An arginine on a helix of the target, a phosphopantetheine-binding protein from Rhizobium, sat at the centre of the binding site, meeting both acidic and nonpolar side chains of an 87-residue minibinder. All structures and binding effects described here were computed predictions, and experiments might show otherwise.

Target sequence: PEGEAYARRSYEAPQGEVEQALAAIWTELLGLEQVSRHDHFFELGGHSLLAMRLLSRLKDEIVFSIELSTIFKNPTLSDLARELIIIFLSKNINQRKTPSVDLVSEE

Starting binder: SDEVEEILEAIEDILESRLDLLIDILFYMKEEAEEEDDEEEKEEFQRIMNALLPIARILNRMIVRVKKARAIVRKKKEEKKKKKKKN

Co-folded model of the target and the binder:
């Protein structure tokens, strides 16, 4: 990882609630003390089994389901966080049920 | 070259900045729609959000693609270094 003049990935702390929650999961799964929002899951030692564990943890912690491919297609912390947010918004904005179900649960 | 890497990094930063802004706008509009009693206005917010959501998705995919391009540039630079080292 450090072998080239491409070392433009200075550390930046996770930003926002989703990145922070993902970072907590990543540090636990990968055995790390911290992760940068720019870090790449598979470059940090992630692999298919850990990706499946990450998927399982995410399915337990969020209201909507995601596919394993989501993790592979968005392997940095920030990219995955953004993808999860977009999926969340898609499920919650595109619901015609605004007057019925998910928004009514606040009541 | 180093210039290509700098350009790709700048493109990535711009895309991330725009996507982050769009996500903020979508959350704001979602909150406004949830607080709105007028069904006509709720529907208008939802139509605008539905139009913007595909753009957010495209931006996210573009960011991922730019990161892949940066990786390719790094690999090609590594190949050139191996070629010079061999000589």

From binder helix 1, Glu16 and Asp20 formed salt bridges with that arginine, target Arg82, while Leu19 and Ile23 rested against it. Binder helix 2 faced the target's acidic Asp79 and Glu83, and both helices reached a largely nonpolar stretch between target Ile85 and Ile93. Each round introduced replacements into the parent, meaning the best binder design up to that point.

## Round 1: position 57

The replacement p.Arg57Phe altered a helix 2 arginine that formed a salt bridge with target Glu83. The variant ranked far worse, and the parent was kept. It could not be placed reliably on the target, perhaps because an uncharged ring offered the glutamate no polar partner.

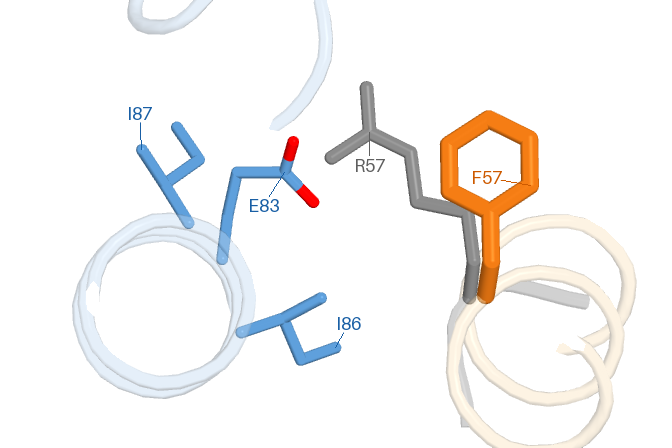
Replacement p.Arg57Phe overlaid on the parent's pose, with the old side chain gray, the new one orange, and target Glu83, Ile86 and Ile87 blue. Dashes in these pictures mark polar contacts in a single prediction; the text follows the consensus of the predictions, so the two can differ.

## Round 2: position 78

Late in helix 2, p.Glu78Met removed a negative charge lying against the similarly charged target Glu4. The predicted effect was neutral, so the parent stayed. Methionine found no lasting contact, and any relief from repulsion may have been offset by lost packing.

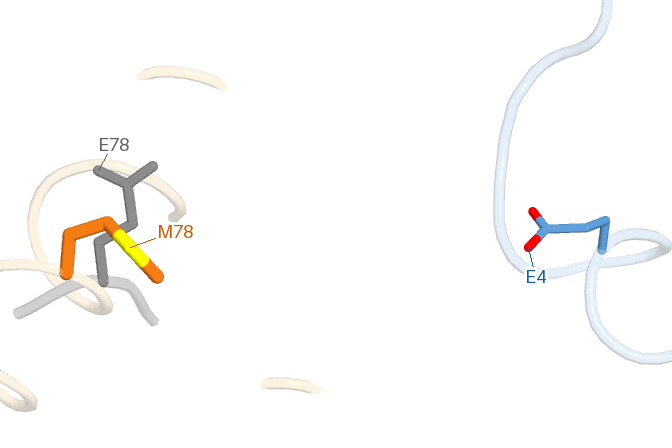
Replacement p.Glu78Met beside target Glu4.

## Round 3: positions 4 and 77

This round paired p.Val4Ile in helix 1 with p.Lys77Ala in helix 2, where neither original residue consistently touched the target. The ranking was essentially unchanged, and the pair was not adopted. Both new side chains also stayed off the interface, which probably explained the indifference, although binder Ile23 lost contact with target Ile85.

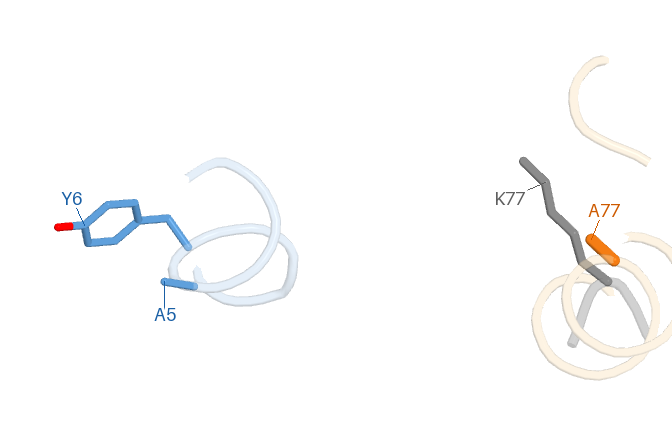
Replacement p.Lys77Ala, shown with target Ala5 and Tyr6.

## Round 4: position 67

With p.Lys67Ser, helix 2 exchanged a lysine that hydrogen-bonded to target Thr76 and lay against target Asp79 in a salt bridge. The result was a poorer predicted binder and was discarded. Serine, presumably too short and lacking the charge, held no steady contact. The binder shifted, bringing its Glu12 into a salt bridge with target Arg9 and easing the charge apposition between its Glu78 and target Glu4.

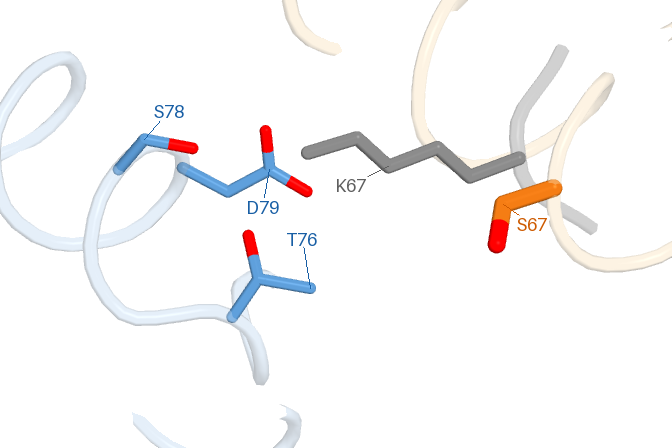
Replacement p.Lys67Ser with target Thr76, Ser78 and Asp79.

## Round 5: position 60

In mid-helix 2, p.Asn60His changed a residue that hydrogen-bonded to target Asn74 and Glu83 and touched Ile86. The variant ranked better and became the parent. Histidine preserved those interactions and added packing against target Asp79 and Glu83, suggesting that its ring filled the polar site more fully. Elsewhere, binder Glu12 gained a salt bridge to target Arg9, binder Ala56 left target Ile86, and the charge of binder Glu78 was no longer close to target Glu4.

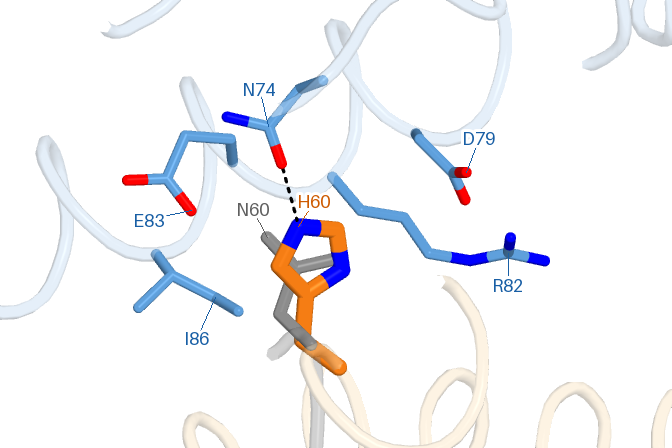
Replacement p.Asn60His among target Asn74, Asp79, Arg82, Glu83 and Ile86.

## Round 6: positions 12 and 26

Helix 1 received p.Glu12Trp and p.Leu26Tyr, affecting the salt bridge to target Arg9 and the packing against target Leu89, respectively. A large predicted loss ruled the pair out. No dependable binding arrangement emerged. Lost charge pairing or crowding by either aromatic ring could have been responsible.

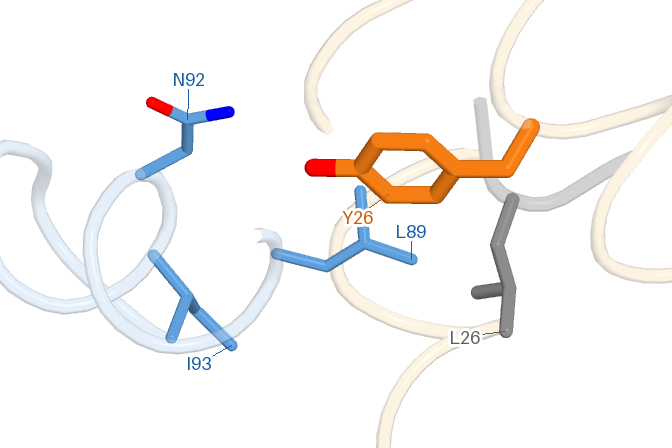
Replacement p.Leu26Tyr near target Leu89, Asn92 and Ile93.

## Round 7: position 67

The replacement p.Lys67Ser was repeated on the His60 parent, whose lysine hydrogen-bonded to target Thr76 and Ser78 and paired with Asp79, close to the positive Arg82. This variant was also expected to be a weaker binder and was dropped. Serine only grazed target His40, so the lysine's polar network apparently outweighed any repulsion from the arginine.

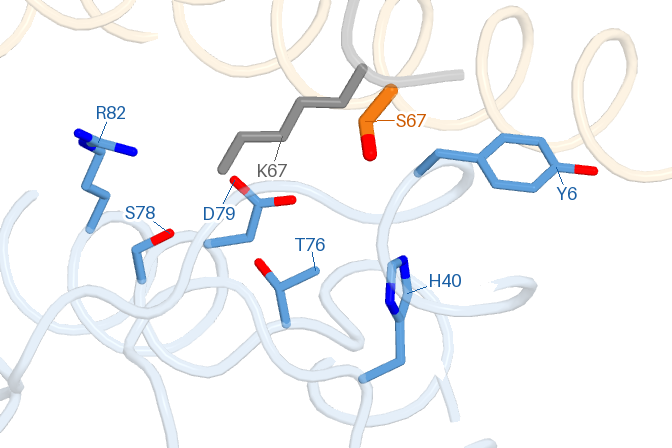
Replacement p.Lys67Ser with target Tyr6, His40, Thr76, Ser78, Asp79 and Arg82.

## Round 8: position 27

In helix 1, p.Phe27Ile exchanged a ring that spanned target Ile85, Phe88 and Leu89. The predicted effect was negative, and phenylalanine was retained. Isoleucine reached only Ile85, probably being too small to cover the nonpolar patch. Binder Asp20 gained a salt bridge to target Arg37 and binder Ile23 met target Arg82, but binder Lys30 and Lys67 lost packing against target Asn92 and Asp79, respectively.

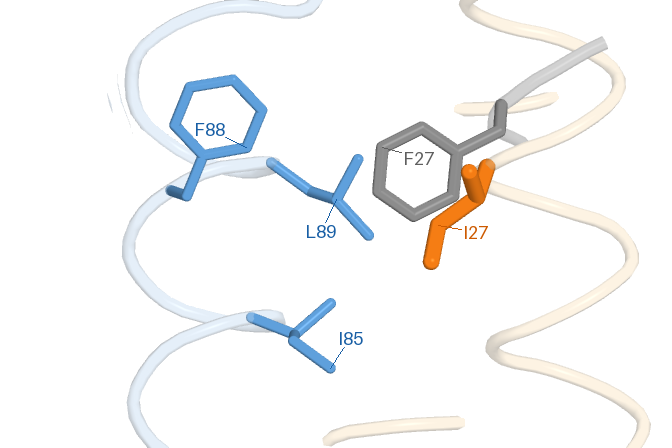
Replacement p.Phe27Ile facing target Ile85, Phe88 and Leu89.

## Round 9: position 16

The helix 1 glutamate changed by p.Glu16Trp formed a salt bridge with target Arg82 while sitting near the acidic target Asp79. The variant was a much poorer predicted binder and was rejected. Its position on the target was uncertain; tryptophan plausibly brought too much bulk to a charged site while removing a partner of the arginine.

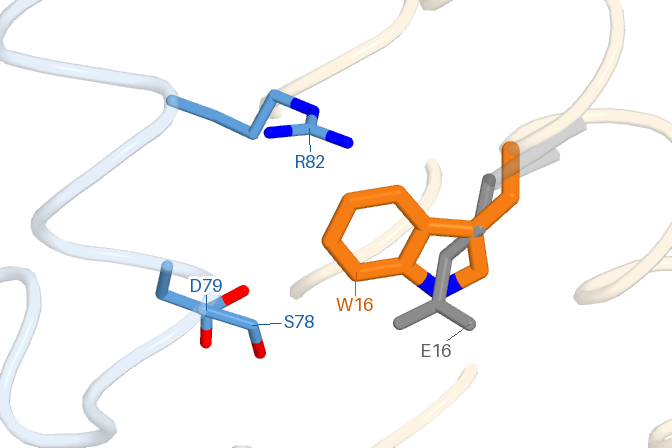
Replacement p.Glu16Trp with target Ser78, Asp79 and Arg82.

## Round 10: positions 13 and 53

Here p.Asp13Glu in helix 1 accompanied p.Leu53Thr in helix 2. The aspartate had brushed target Arg9, and the leucine had nestled against target Leu89, Ser90 and Ile93. The pair ranked far worse, leaving the parent in place. Glutamate made no regular contact, and threonine kept only Ser90. Reduced hydrophobic coverage seemed the likelier cause, though neither replacement was tested alone.

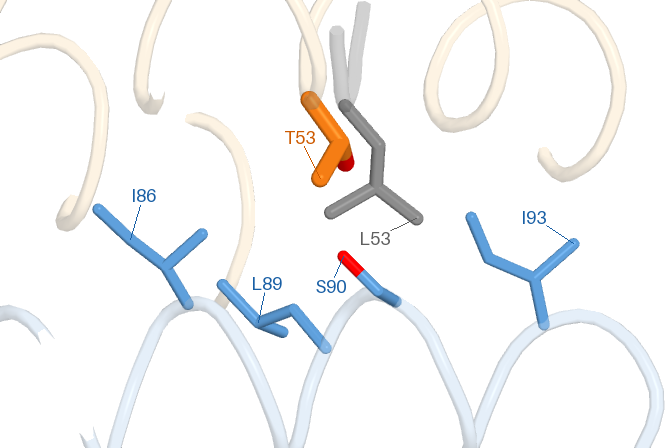
Replacement p.Leu53Thr opposite target Ile86, Leu89, Ser90 and Ile93.

## Round 11: position 26

The replacement p.Leu26Pro changed the helix 1 leucine resting on target Leu89. The predicted effect was strongly negative, so leucine stayed. No reliable complex was obtained. Proline lacks the backbone hydrogen needed for helical hydrogen bonding, and it may have distorted the helix besides removing the leucine's packing.

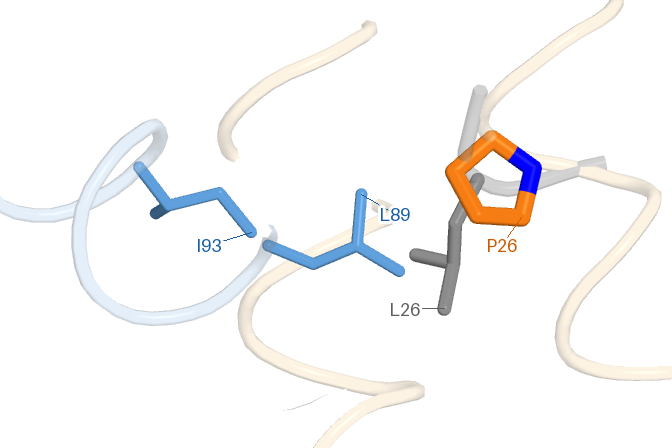
Replacement p.Leu26Pro near target Leu89 and Ile93.

## Round 12: position 70

In helix 2, p.Arg70Tyr exchanged an arginine that touched target Arg9 despite their shared positive charge. Predicted binding was about the same, and the parent was retained. Tyrosine did not engage the target steadily, so losing both the contact and the repulsion may have left little net difference.

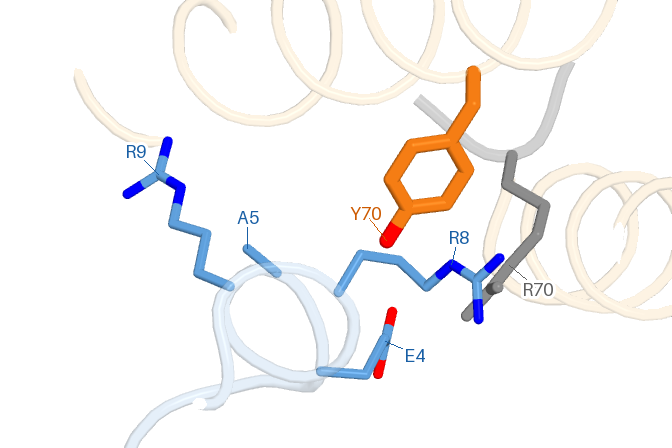
Replacement p.Arg70Tyr with target Glu4, Ala5, Arg8 and Arg9.

## Round 13: positions 9 and 74

This round combined p.Glu9Gln in helix 1 with p.Arg74Ile in helix 2. The glutamate had only skimmed target Arg9, and the arginine had leaned on target Ala5. A predicted gain made this variant the parent. Glutamine settled against Arg9, isoleucine contacted target Ala5 and Arg8, and binder His60 reached target Arg82. A neutral, nonpolar side chain at position 74 may have suited this basic region better than arginine, but the contributions of the replacements could not be separated.

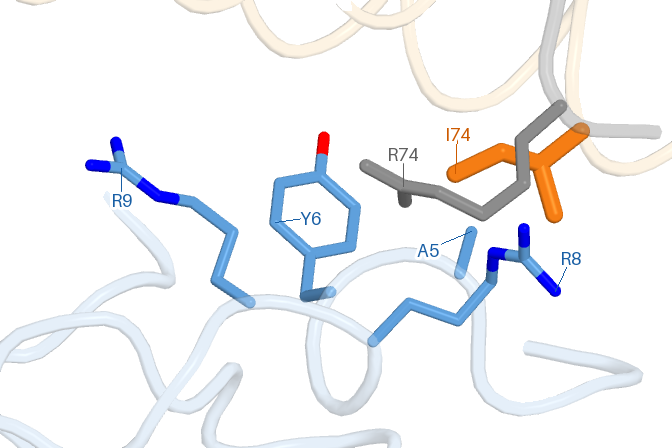
Replacement p.Arg74Ile beside target Ala5, Tyr6, Arg8 and Arg9.

## Round 14: positions 19 and 23

On adjacent turns of helix 1, p.Leu19Glu and p.Ile23Ala changed residues lying against target Arg82 and Ile85, respectively. The variant was expected to be a much weaker binder and was set aside. It had no well-defined placement. Although glutamate could in principle pair with arginine, the result suggested that this stretch needed nonpolar bulk at one or both positions.

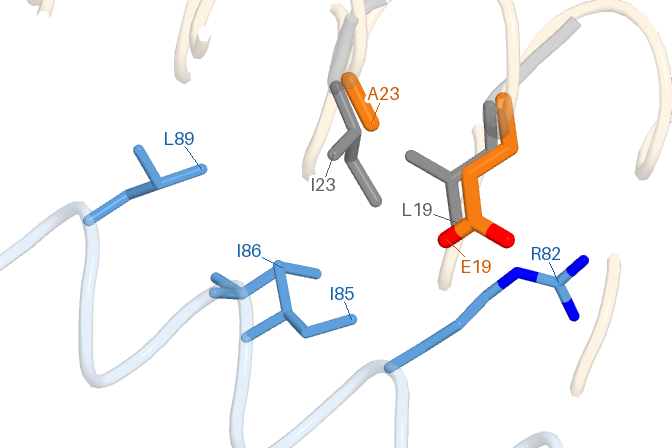
Replacements p.Leu19Glu and p.Ile23Ala overlaid on the parent's pose, with target Arg82, Ile85, Ile86 and Leu89.

## Round 15: positions 34 and 67

The replacements were p.Glu34Asp in helix 1 and p.Lys67Phe in helix 2. The glutamate had no stable target partner, whereas the lysine touched target Tyr6 and bonded with Thr76, Ser78 and Asp79. The predicted loss was large, and neither was carried forward. Aspartate remained unengaged, while phenylalanine lay against target His40 and Thr76 without polar bonds. Binder Glu16 gained a salt bridge to target Arg9, but binder His60 left target Arg82 and binder Val64 left target Asp79. As with serine, loss of the lysine's network was the probable cause.

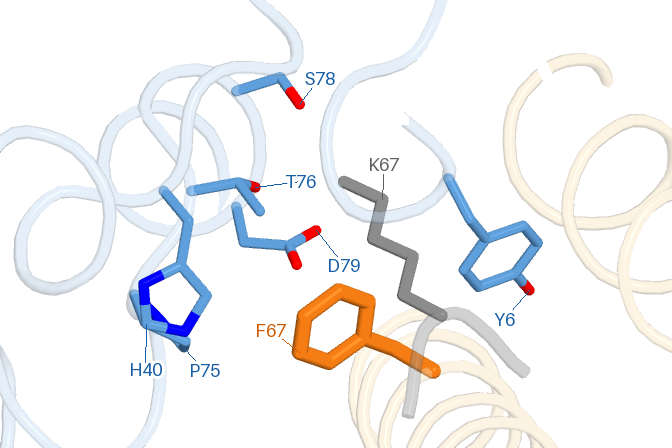
Replacement p.Lys67Phe among target Tyr6, His40, Pro75, Thr76, Ser78 and Asp79.

## Round 16: positions 2 and 53

Near the start of helix 1, p.Asp2Glu altered a residue outside the interface, while p.Leu53Lys altered the helix 2 leucine then touching target Ser90 and Ile93. This design ranked far worse and was not kept. Its binding mode was unresolved. A charge beside Ile93 was plausibly unfavorable, consistent with the threonine variant, although both were tried alongside another replacement.

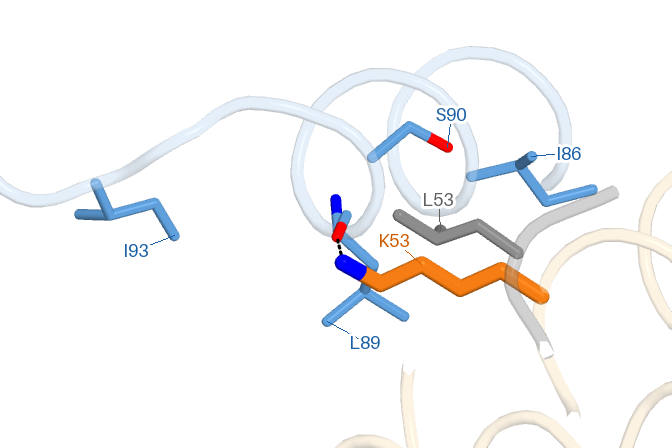
Replacement p.Leu53Lys with target Ile86, Leu89, Ser90 and Ile93.

## Round 17: positions 20 and 60

Helix 1 received p.Asp20Asn and helix 2 received p.His60Asp. The aspartate had paired with target Arg82; the histidine had hydrogen-bonded to target Asn74 and Glu83 amid Asp79, Arg82 and Ile86. The outcome was a far poorer predicted binder, and the parent stood. Binder Asn20 held no steady contact. Binder Asp60 touched Ile86 and formed a salt bridge with Arg82, but sat near the negative Glu83. Binder Glu16 also lost packing against target Arg82, and binder Arg57 lost its contacts with target Ile86 and Ser90. Repulsion and missing polar bonds may both have contributed.

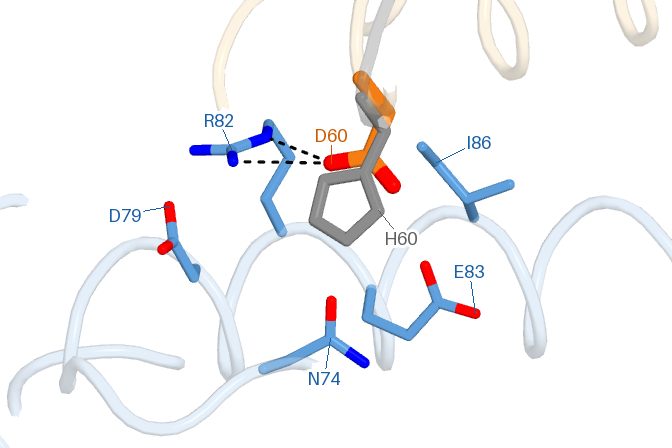
Replacement p.His60Asp among target Asn74, Asp79, Arg82, Glu83 and Ile86.

## Round 18: positions 34 and 42

On either side of the binder's connecting loop, p.Glu34Asp and p.Lys42Val changed residues without lasting target contacts. The predicted effect was positive, and both were adopted. Aspartate touched target Lys97 and hydrogen-bonded to its backbone, while valine rested against target Arg96. Binder Lys30 gained hydrogen bonds to the backbone of target Asn92 and Gln95, and the backbone of binder Glu36 bonded to target Arg96. Engaging this target loop probably explained the gain. Binder Asp34 had made no such contact in round 15, so its role may have depended on the accompanying replacement.

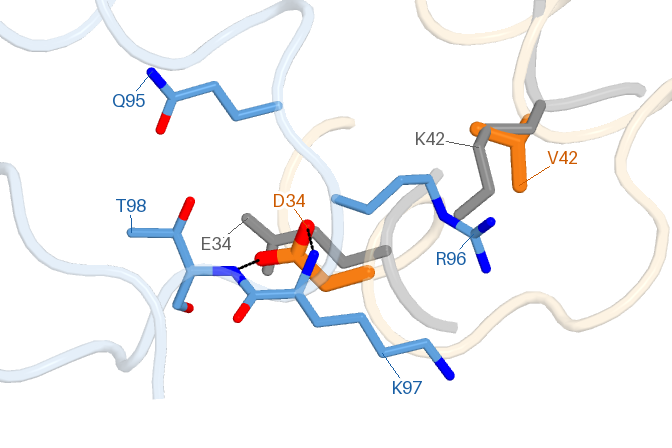
Replacements p.Glu34Asp and p.Lys42Val with target Gln95, Arg96, Lys97 and Thr98.

## The resulting design

The round 18 variant was the best overall and ranked far better than the starting binder. It carried p.Glu9Gln, p.Glu34Asp, p.Lys42Val, p.Asn60His and p.Arg74Ile.

Final binder: SDEVEEILQAIEDILESRLDLLIDILFYMKEEADEEDDEEEVEEFQRIMNALLPIARILHRMIVRVKKARAIVIKKKEEKKKKKKKN

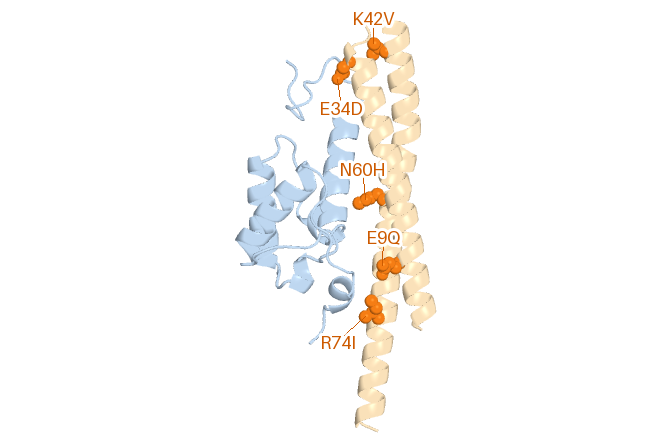
The final complex, with the target pale blue, the binder pale orange and side chains that differ from the start as orange spheres.

## What the predictions favored

At the charged centre, the predictions favored complementary polar side chains. Acidic binder residues at 16 and 20 met target Arg82, and a lysine at 67 joined target Thr76, Ser78 and Asp79. Histidine at binder position 60 combined packing with hydrogen bonds to target Asn74 and Glu83, and was the only replacement to give a predicted gain when tested alone. Arginine was much preferred to phenylalanine at 57, where it ultimately contacted target Ile86 and Ser90.

From target Arg82 to Ile93, the predictions favored substantial nonpolar side chains on the binder: leucine or isoleucine at 19, 23, 26 and 53, and an aromatic ring at 27. At the edges, they favored neutral Gln9 and Ile74 against target Ala5, Arg8 and Arg9, and Asp34 with Val42 against the target loop bearing Arg96 and Lys97. Much of this evidence came from paired replacements.

The predictions argued against exchanging central salt bridges for aromatic rings, shrinking or charging the nonpolar contacts, placing an acid beside target Glu83, and putting proline within helix 1. Merely removing peripheral like charges at binder position 70 or 78 made little difference. The better predicted binders preserved the central interactions and added contacts around them.